# Nanobody edits against a SpoVG family protein

The target is a SpoVG family protein from *Devosia*.

Target sequence: MRVIQTHLMAPSGHRTGHTCLGFFDLELSSNVRLYKIALLRMRDGRFRSVAPYAGKNLAATFSPALAERITALALDAFGEHAHAA

Starting nanobody, numbered sequentially along its chain: QVQLVESGGGLVQAGGSLRLSCAASERISSLKTFGWFRQAPGKEREFVAAIYRVFNLADYADSVKGRFTISRDNNKNTISLQMNSLKPEDTAVYYCAAARRILEYLPPEKFAHWGQGTQVTVSS

A model of the two together, with the target as the first chain:
Amino acid sequence: MRVIQTHLMAPSGHRTGHTCLGFFDLELSSNVRLYKIALLRMRDGRFRSVAPYAGKNLAATFSPALAERITALALDAFGEHAHAA
Amino acid sequence: QVQLVESGGGLVQAGGSLRLSCAASERISSLKTFGWFRQAPGKEREFVAAIYRVFNLADYADSVKGRFTISRDNNKNTISLQMNSLKPEDTAVYYCAAARRILEYLPPEKFAHWGQGTQVTVSS
Repeated sequence: MRVIQTHLMAPSGHRTGHTCLGFFDLELSSNVRLYKIALLRMRDGRFRSVAPYAGKNLAATFSPALAERITALALDAFGEHAHAA
Repeated sequence: QVQLVESGGGLVQAGGSLRLSCAASERISSLKTFGWFRQAPGKEREFVAAIYRVFNLADYADSVKGRFTISRDNNKNTISLQMNSLKPEDTAVYYCAAARRILEYLPPEKFAHWGQGTQVTVSS
């Protein structure tokens, strides 16, 4: 499981107490790639990954353990690929 | 090897202001999470503020929220802490800390690099 690419966004105003920090693409396995997973900053200071949408609906959900692993990988990838301002 | 050097500490009266600075020996872009911690005599080191390089987000302890502001200066390779409306309970040694990873939780043991500390004393 590895992050393929990251797309950093400028922090926007809060809508429901969380901030979208960007999106990333994930190779979940050699047979499965997910695109446009959102990385969020929650009001309590935690980071969370949200599965991609298909139209108006989530295309998947992650178990809590998988979501934590995905978020950890995303944080490392955003840290390595971001440019200094 | 990262070296962090704090400056700006001193003696100030209650209600006053101080600005702490932390200079990093390594480019700020290689360090992903920066924090300020403080330790009063007889107490454990406690979190004060943090900033994430990549996301330009800041977190604060409830006890300092609205009074303290953490900021970074990429050109000077420094992290600063503006402390306003100081109270005697803010008296402590203040430490700059950094990590090479984006930290999801901000306990002191997750920060790998520390400065030597700078004394802040707020008199009543």

Every structure and outcome here comes from computational prediction, and none from an assay.

## Trial 1: p.Glu104Leu

Binder Glu104, in CDR3, lies against target Phe47 and Leu75, and the edit replaces it with leucine. Relative to the starting design, p.Glu104Leu makes the predicted interaction much weaker. The variant has no reliable placement on the target. Although both partners are hydrophobic, this position may need a polar tip that can face water.

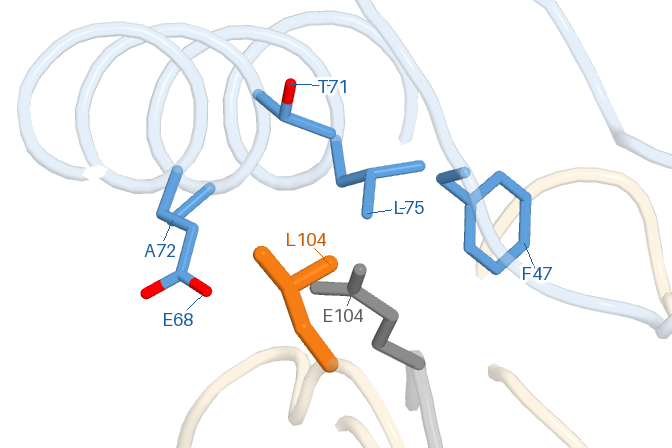
The p.Glu104Leu edit, old side chain gray and new orange, with target Phe47, Glu68, Thr71, Ala72 and Leu75 in blue. Only one of the repeated predictions is pictured each time, with dashes for its possible hydrogen bonds; the text follows the consensus of the predictions, so the two can differ.

## Trial 2: p.Glu104Val

The same glutamate, beside target Phe47 and Leu75, becomes a short, β-branched valine. Variant p.Glu104Val is modelled as a severely compromised binder. Again no dependable complex emerges. Two differently shaped aliphatic residues fare alike, which suggests that the loss of glutamate's charge or flexibility matters.

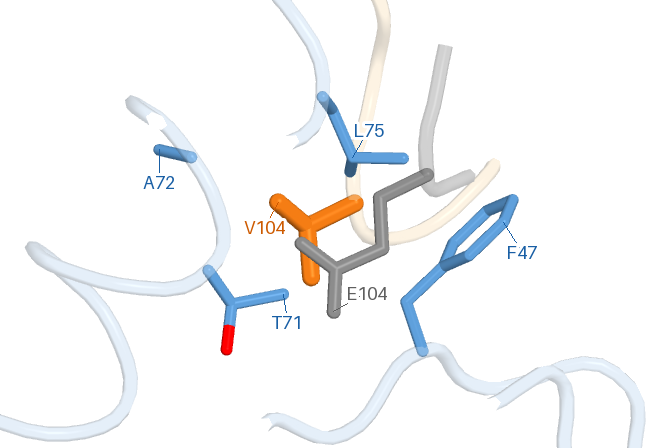
The p.Glu104Val edit beside target Phe47, Thr71, Ala72 and Leu75.

## Trial 3: p.Ile102Leu

Binder Ile102, in CDR3, touches target Phe47, Leu75 and Gly79 and is exchanged for its isomer leucine. Swapped into the working design, still the starting sequence, p.Ile102Leu sharply impairs predicted binding. The binding mode becomes uncertain. Since size and hydrophobicity hardly change, the position of the branch is the likely cause.

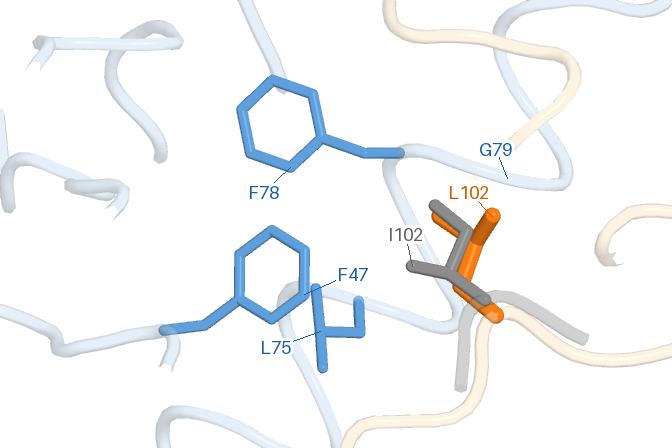
The p.Ile102Leu edit with target Phe47, Leu75, Phe78 and Gly79.

## Trial 4: p.Leu57Asp

Binder Leu57, in CDR2, rests on Arg41 of a target strand and becomes aspartate. With p.Leu57Asp, the complex is expected to form far less readily. No trustworthy structure supports a new salt bridge. Leucine probably covers the arginine's hydrocarbon stem, where a carboxylate would be costly to bury.

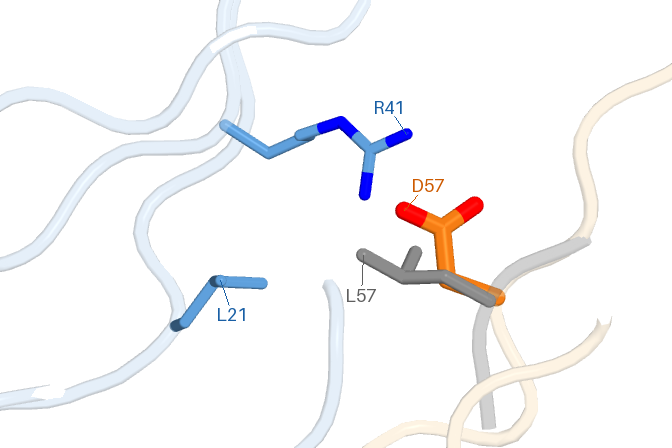
The p.Leu57Asp variant overlaid on the earlier design's pose, with target Leu21 and Arg41.

## Trial 5: p.Phe55Leu

Binder Phe55, in CDR2, sits among target Leu8, Leu21, Leu39, Phe47, Leu75 and Phe78. The computed effect of p.Phe55Leu is a large reduction in target engagement. The variant cannot be placed with confidence. Leucine is presumably too small to fill a hydrophobic pocket that stretches from the target's strands to its helix.

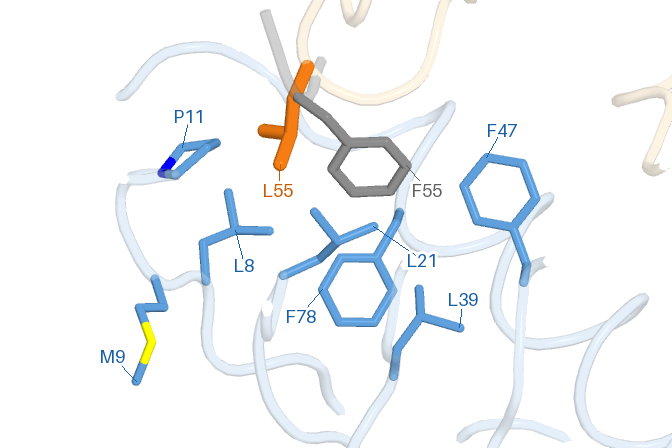
The p.Phe55Leu edit among target residues including Leu8, Leu21, Leu39, Phe47 and Phe78.

## Trial 6: p.Leu57Pro

Proline replaces binder Leu57, the residue lying against target Arg41. Relative to the working design, p.Leu57Pro makes the modelled interaction much weaker. No clear docking geometry remains. Proline has less reach, lacks an amide hydrogen and restricts the backbone, so it may distort CDR2 as well as uncover the arginine.

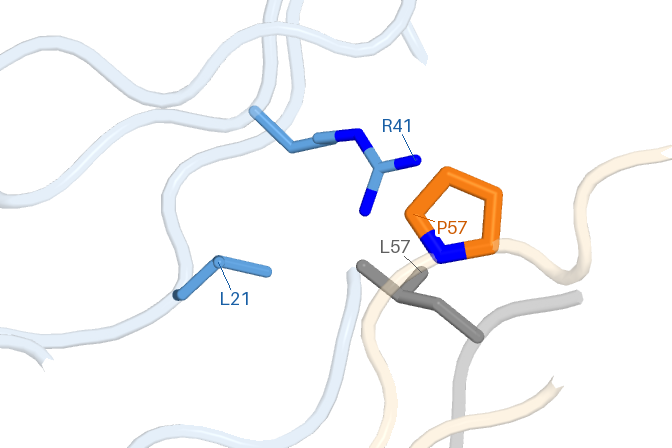
The p.Leu57Pro variant superposed on the earlier design's pose, with target Leu21 and Arg41.

## Trial 7: p.Phe55Asp

Aspartate replaces binder Phe55 within the target's cluster of leucines and phenylalanines. Variant p.Phe55Asp is predicted to be a much poorer binder. Its contacts cannot be assigned reliably. Keeping the original arrangement would probably leave a cavity and bury a charge without a partner.

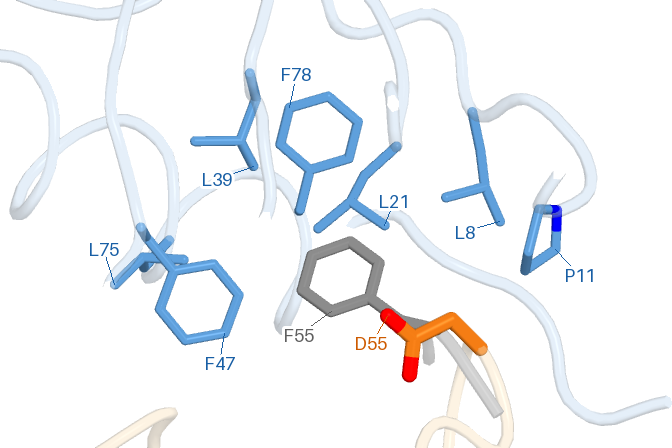
The p.Phe55Asp variant overlaid on the earlier design's pose, with target residues including Leu8, Leu21, Leu39, Phe47 and Phe78.

## Trial 8: p.Tyr52Trp

Binder Tyr52, in CDR2, contacts target Arg41 and Phe47 and is enlarged to tryptophan. Swapped into the working design, p.Tyr52Trp boosts predicted binding and is carried forward. Trp52 keeps both partners, while binder Arg53 loses its hydrogen bond to the backbone of target Gly79. The broader indole plausibly offers enough extra packing and cation–π attraction to outweigh that loss.

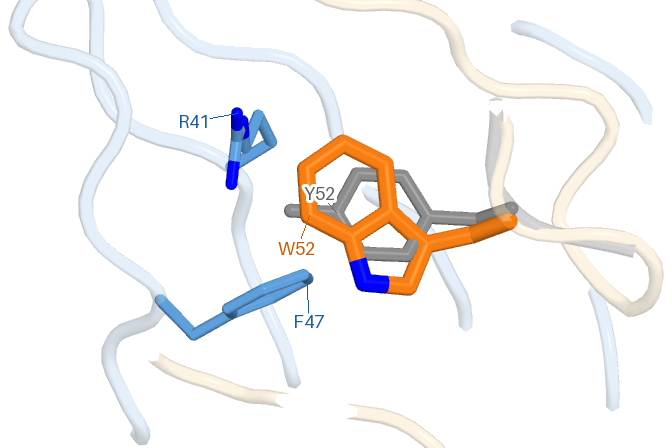
The p.Tyr52Trp edit beside target Arg41 and Phe47.

## Trial 9: p.Glu104Ser

Binder Glu104, which now leans only on target Leu75, becomes serine. With p.Glu104Ser, the complex is predicted to form less readily. Ser104 touches target Phe47 instead of Leu75. A small polar residue apparently preserves docking but cannot replace glutamate's reach or charge.

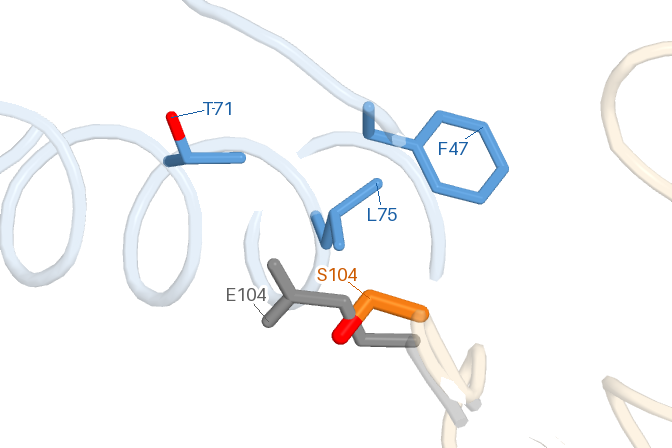
The p.Glu104Ser edit with target Phe47, Thr71 and Leu75.

## Trial 10: p.Phe55Leu/p.Leu57Tyr

Binder Phe55, in the hydrophobic pocket, becomes leucine, while binder Leu57, now against target Arg41 and Phe47, becomes tyrosine. Predicted target engagement falls steeply under p.Phe55Leu/p.Leu57Tyr. No convincing complex results. The edit at 55 is damaging alone in trial 5, and a ring at 57 evidently fails to compensate, though its own effect is not isolated.

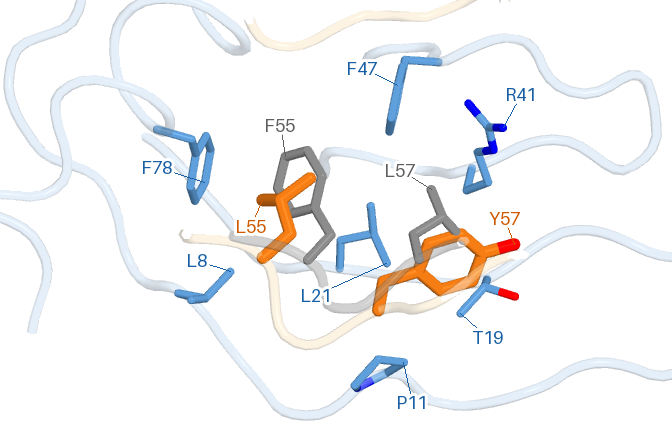
The p.Phe55Leu/p.Leu57Tyr edits with target residues including Leu8, Leu21, Arg41, Phe47 and Phe78.

## Trial 11: p.Trp52Phe

Phenylalanine replaces binder Trp52 against target Arg41 and Phe47. Relative to the working design, p.Trp52Phe makes the computed interaction weaker. Phe52 retains both partners, but binder Leu57 trades target Phe47 for Leu21, and binder Ile102 loses target Phe78. The smaller ring seems to support the surrounding packing less well.

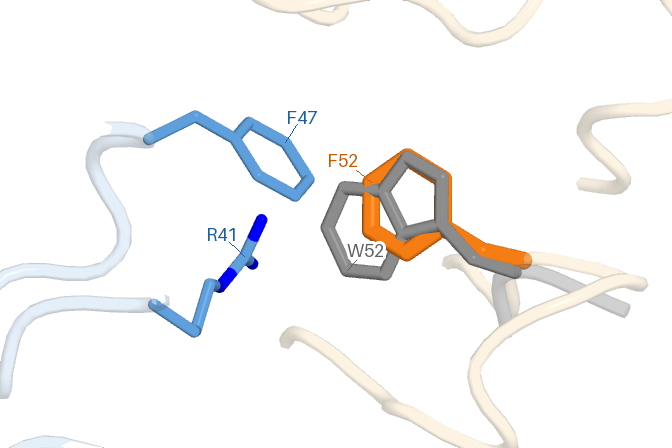
The p.Trp52Phe edit beside target Arg41 and Phe47.

## Trial 12: p.Glu104Tyr

Binder Glu104, next to Leu75 on the target helix, becomes tyrosine. Variant p.Glu104Tyr is modelled as a heavily compromised binder. Its position on the target is unresolved. The ring may crowd the helix, but every replacement tried here also removes a negative charge, a possible common cause even though Glu104 shows no salt bridge to the target.

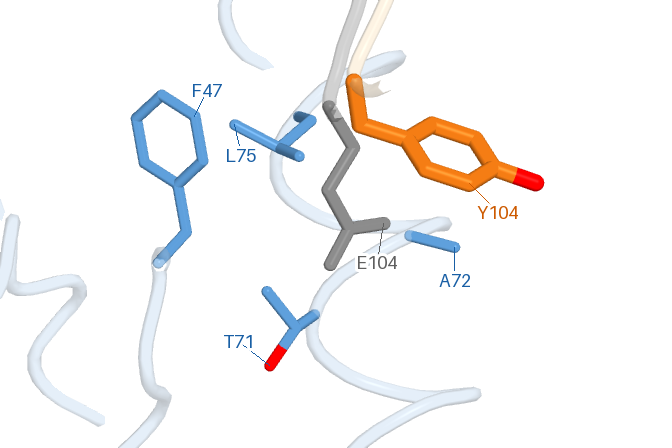
The p.Glu104Tyr edit with target Phe47, Thr71, Ala72 and Leu75.

## Trial 13: p.Leu103Phe

Binder Leu103, in CDR3, only grazes target Phe47 and becomes phenylalanine. Placed in the working design, p.Leu103Phe impairs predicted binding. Phe103 brushes target Phe47 and Leu75, and the nanobody shifts. Binder Ile102 gains target Phe47 but loses Phe78 and Gly79, while binder Glu104 leaves target Leu75. The added bulk appears to displace its neighbours for little return.

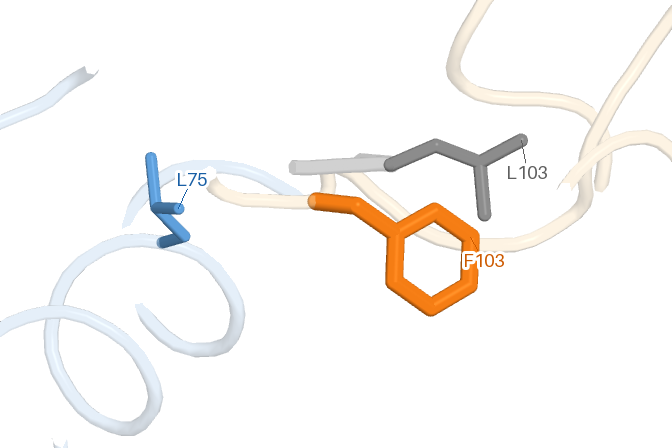
The p.Leu103Phe edit near target Leu75.

## Trial 14: p.Asp59Tyr

Binder Asp59, in CDR2, forms a salt bridge with target Arg41 and becomes tyrosine. Computed target engagement with p.Asp59Tyr is comparable to that of the working design, which keeps Asp59. Tyr59 lies against target Arg41 and Gly45, and binder Leu57 gains target Leu21. The new packing may roughly repay the lost ion pair.

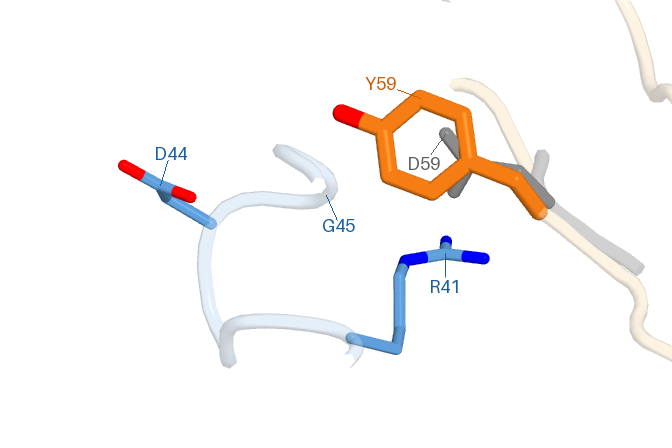
The p.Asp59Tyr edit with target Arg41, Asp44 and Gly45.

## Trial 15: p.Trp52Leu

Leucine replaces binder Trp52, removing the ring that meets target Arg41 and Phe47. With p.Trp52Leu, the complex is expected to form far less readily. No credible bound arrangement is found. Tyrosine and phenylalanine both sustain docking, so this site probably needs a flat aromatic face, with tryptophan supplying the largest.

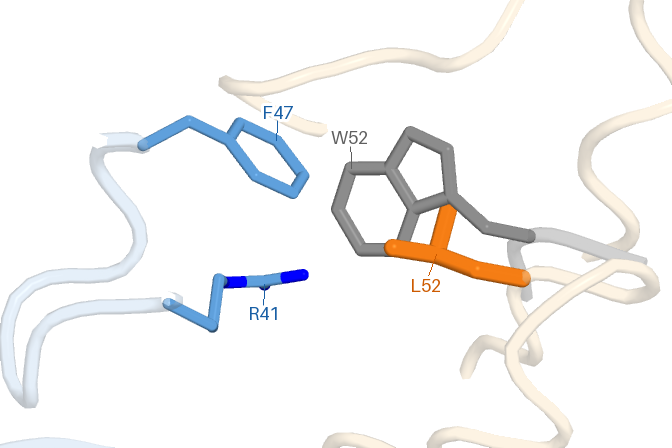
The p.Trp52Leu edit beside target Arg41 and Phe47.

## Trial 16: p.Lys32Ala/p.Trp52Tyr

Binder Lys32, in CDR1, touches target Gly79 and becomes alanine, while binder Trp52, on target Arg41 and Phe47, reverts to tyrosine. Together, p.Lys32Ala/p.Trp52Tyr make the predicted interaction much weaker. The docking becomes unreliable. This variant differs only at position 32 from the starting design, which does dock, so losing the lysine probably adds to the cost of the reversion.

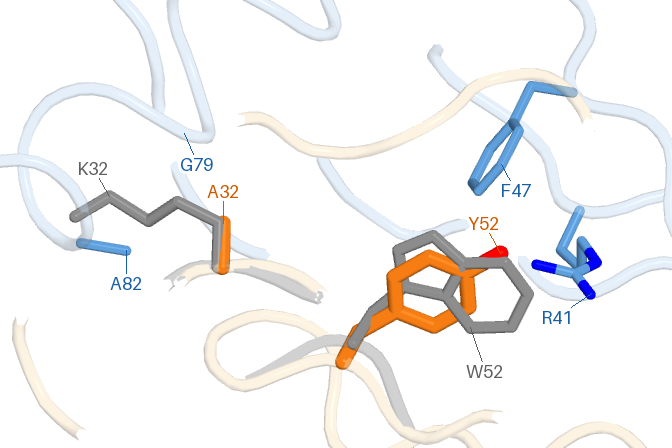
The p.Lys32Ala/p.Trp52Tyr edits with target Arg41, Phe47, Gly79 and Ala82.

## Trial 17: p.Tyr105Arg/p.Pro107Asp

Binder Tyr105 and Pro107, both in CDR3 and without persistent target contacts in the working design, become arginine and aspartate. Variant p.Tyr105Arg/p.Pro107Asp is predicted to be an improved binder, and both edits are carried forward. Neither new residue holds on to the target, so contacts do not explain the gain. A change in the loop's preferred shape is possible, and neither edit can be credited alone.

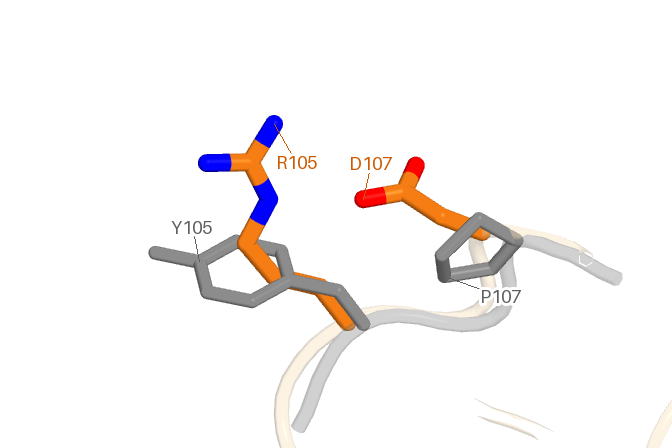
The p.Tyr105Arg/p.Pro107Asp edits, with no target residue close enough to be drawn.

## Trial 18: p.Ile102Asn

Binder Ile102 lies against target Leu75, Phe78 and Gly79, where the helix gives way to a loop, and becomes asparagine. Swapped into the working design, p.Ile102Asn greatly boosts predicted binding and is kept.

Asn102 still touches target Leu75 and hydrogen-bonds to the backbone of both Leu75 and Phe78. Binder Lys32 gains a hydrogen bond to the backbone of target Phe78 and a salt bridge with Glu80. Binder Val54 reaches target Gly79, while binder Phe55 loses target Phe47. Carbonyls at the end of a helix often lack hydrogen-bond partners, and the amide probably caps them as neither isoleucine nor leucine can.

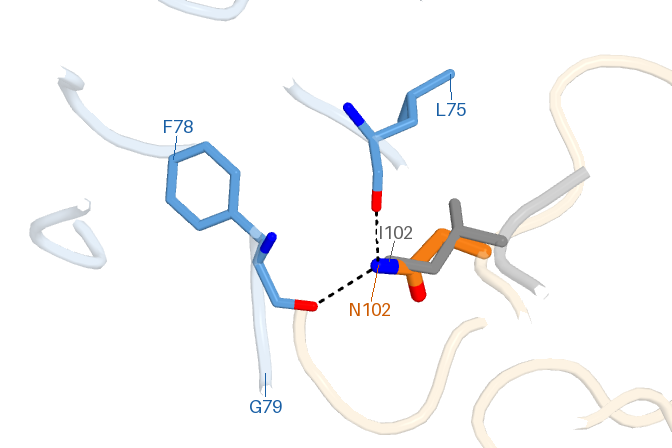
The p.Ile102Asn edit with target Leu75, Phe78 and Gly79.

## Trial 19: p.Lys32Asp

Binder Lys32 bonds to the backbone of target Phe78, touches Gly79 and pairs with Glu80, and the edit reverses its charge. With p.Lys32Asp, the complex is predicted to form far less readily, so lysine stays. The variant has no well-defined binding mode. Like alanine, aspartate lacks lysine's reach and donor group, and it probably also repels target Glu80.

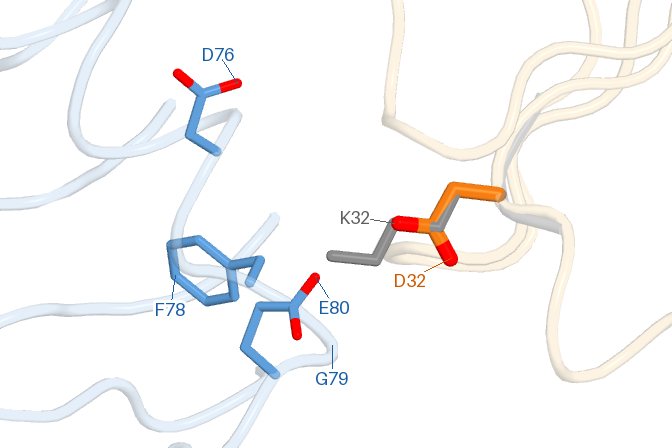
The p.Lys32Asp variant overlaid on the earlier design's pose, with target Asp76, Phe78, Gly79 and Glu80.

## The final design

The best design is that of trial 18, which carries p.Tyr52Trp/p.Ile102Asn/p.Tyr105Arg/p.Pro107Asp. Its predicted binding is far better than that of the starting design, and its interface is modelled with confidence.

Final sequence: QVQLVESGGGLVQAGGSLRLSCAASERISSLKTFGWFRQAPGKEREFVAAIWRVFNLADYADSVKGRFTISRDNNKNTISLQMNSLKPEDTAVYYCAAARRNLERLDPEKFAHWGQGTQVTVSS

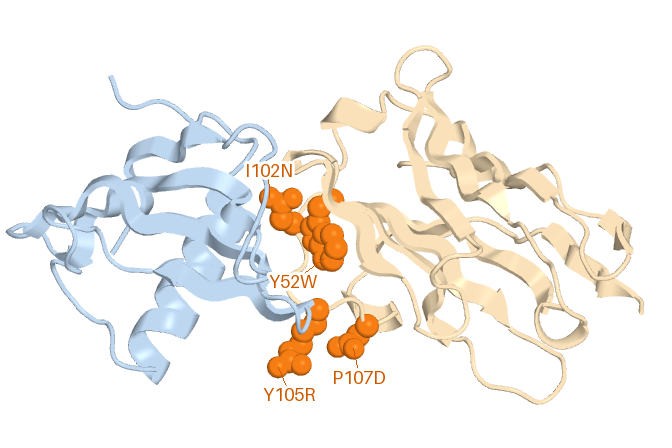
The whole final complex, target pale blue and binder pale orange, with side chains that differ from the start as orange spheres.

## What this target wants from a binder

The predictions favor a hydrophobic core supplied by CDR2. Binder Phe55 fills the pocket of target Leu8, Leu21, Leu39, Leu75 and Phe78, with binder Val54 alongside. Target Arg41 and Phe47 are best covered by a large aromatic at binder position 52, tryptophan among those tried, together with leucine at 57. Binder position 59 can meet Arg41 about equally well with aspartate or tyrosine.

Around the end of the target helix, the predictions favor polar partners: asparagine at binder position 102 for the backbone of target Leu75 and Phe78, and lysine at binder position 32 for target Phe78 and Glu80. Binder Arg101 pairs with target Asp76, although no edit tests it. Glutamate is preferred at binder position 104, and binder Arg105 and Asp107 are favored when introduced together, without steady target contact.

The modelled outcomes argue against smaller or charged replacements at binder position 55, loss of the ring at 52, aspartate or proline at 57, leucine at 102, phenylalanine at 103, hydrophobic residues or serine at 104, and removal or reversal of the charge at 32.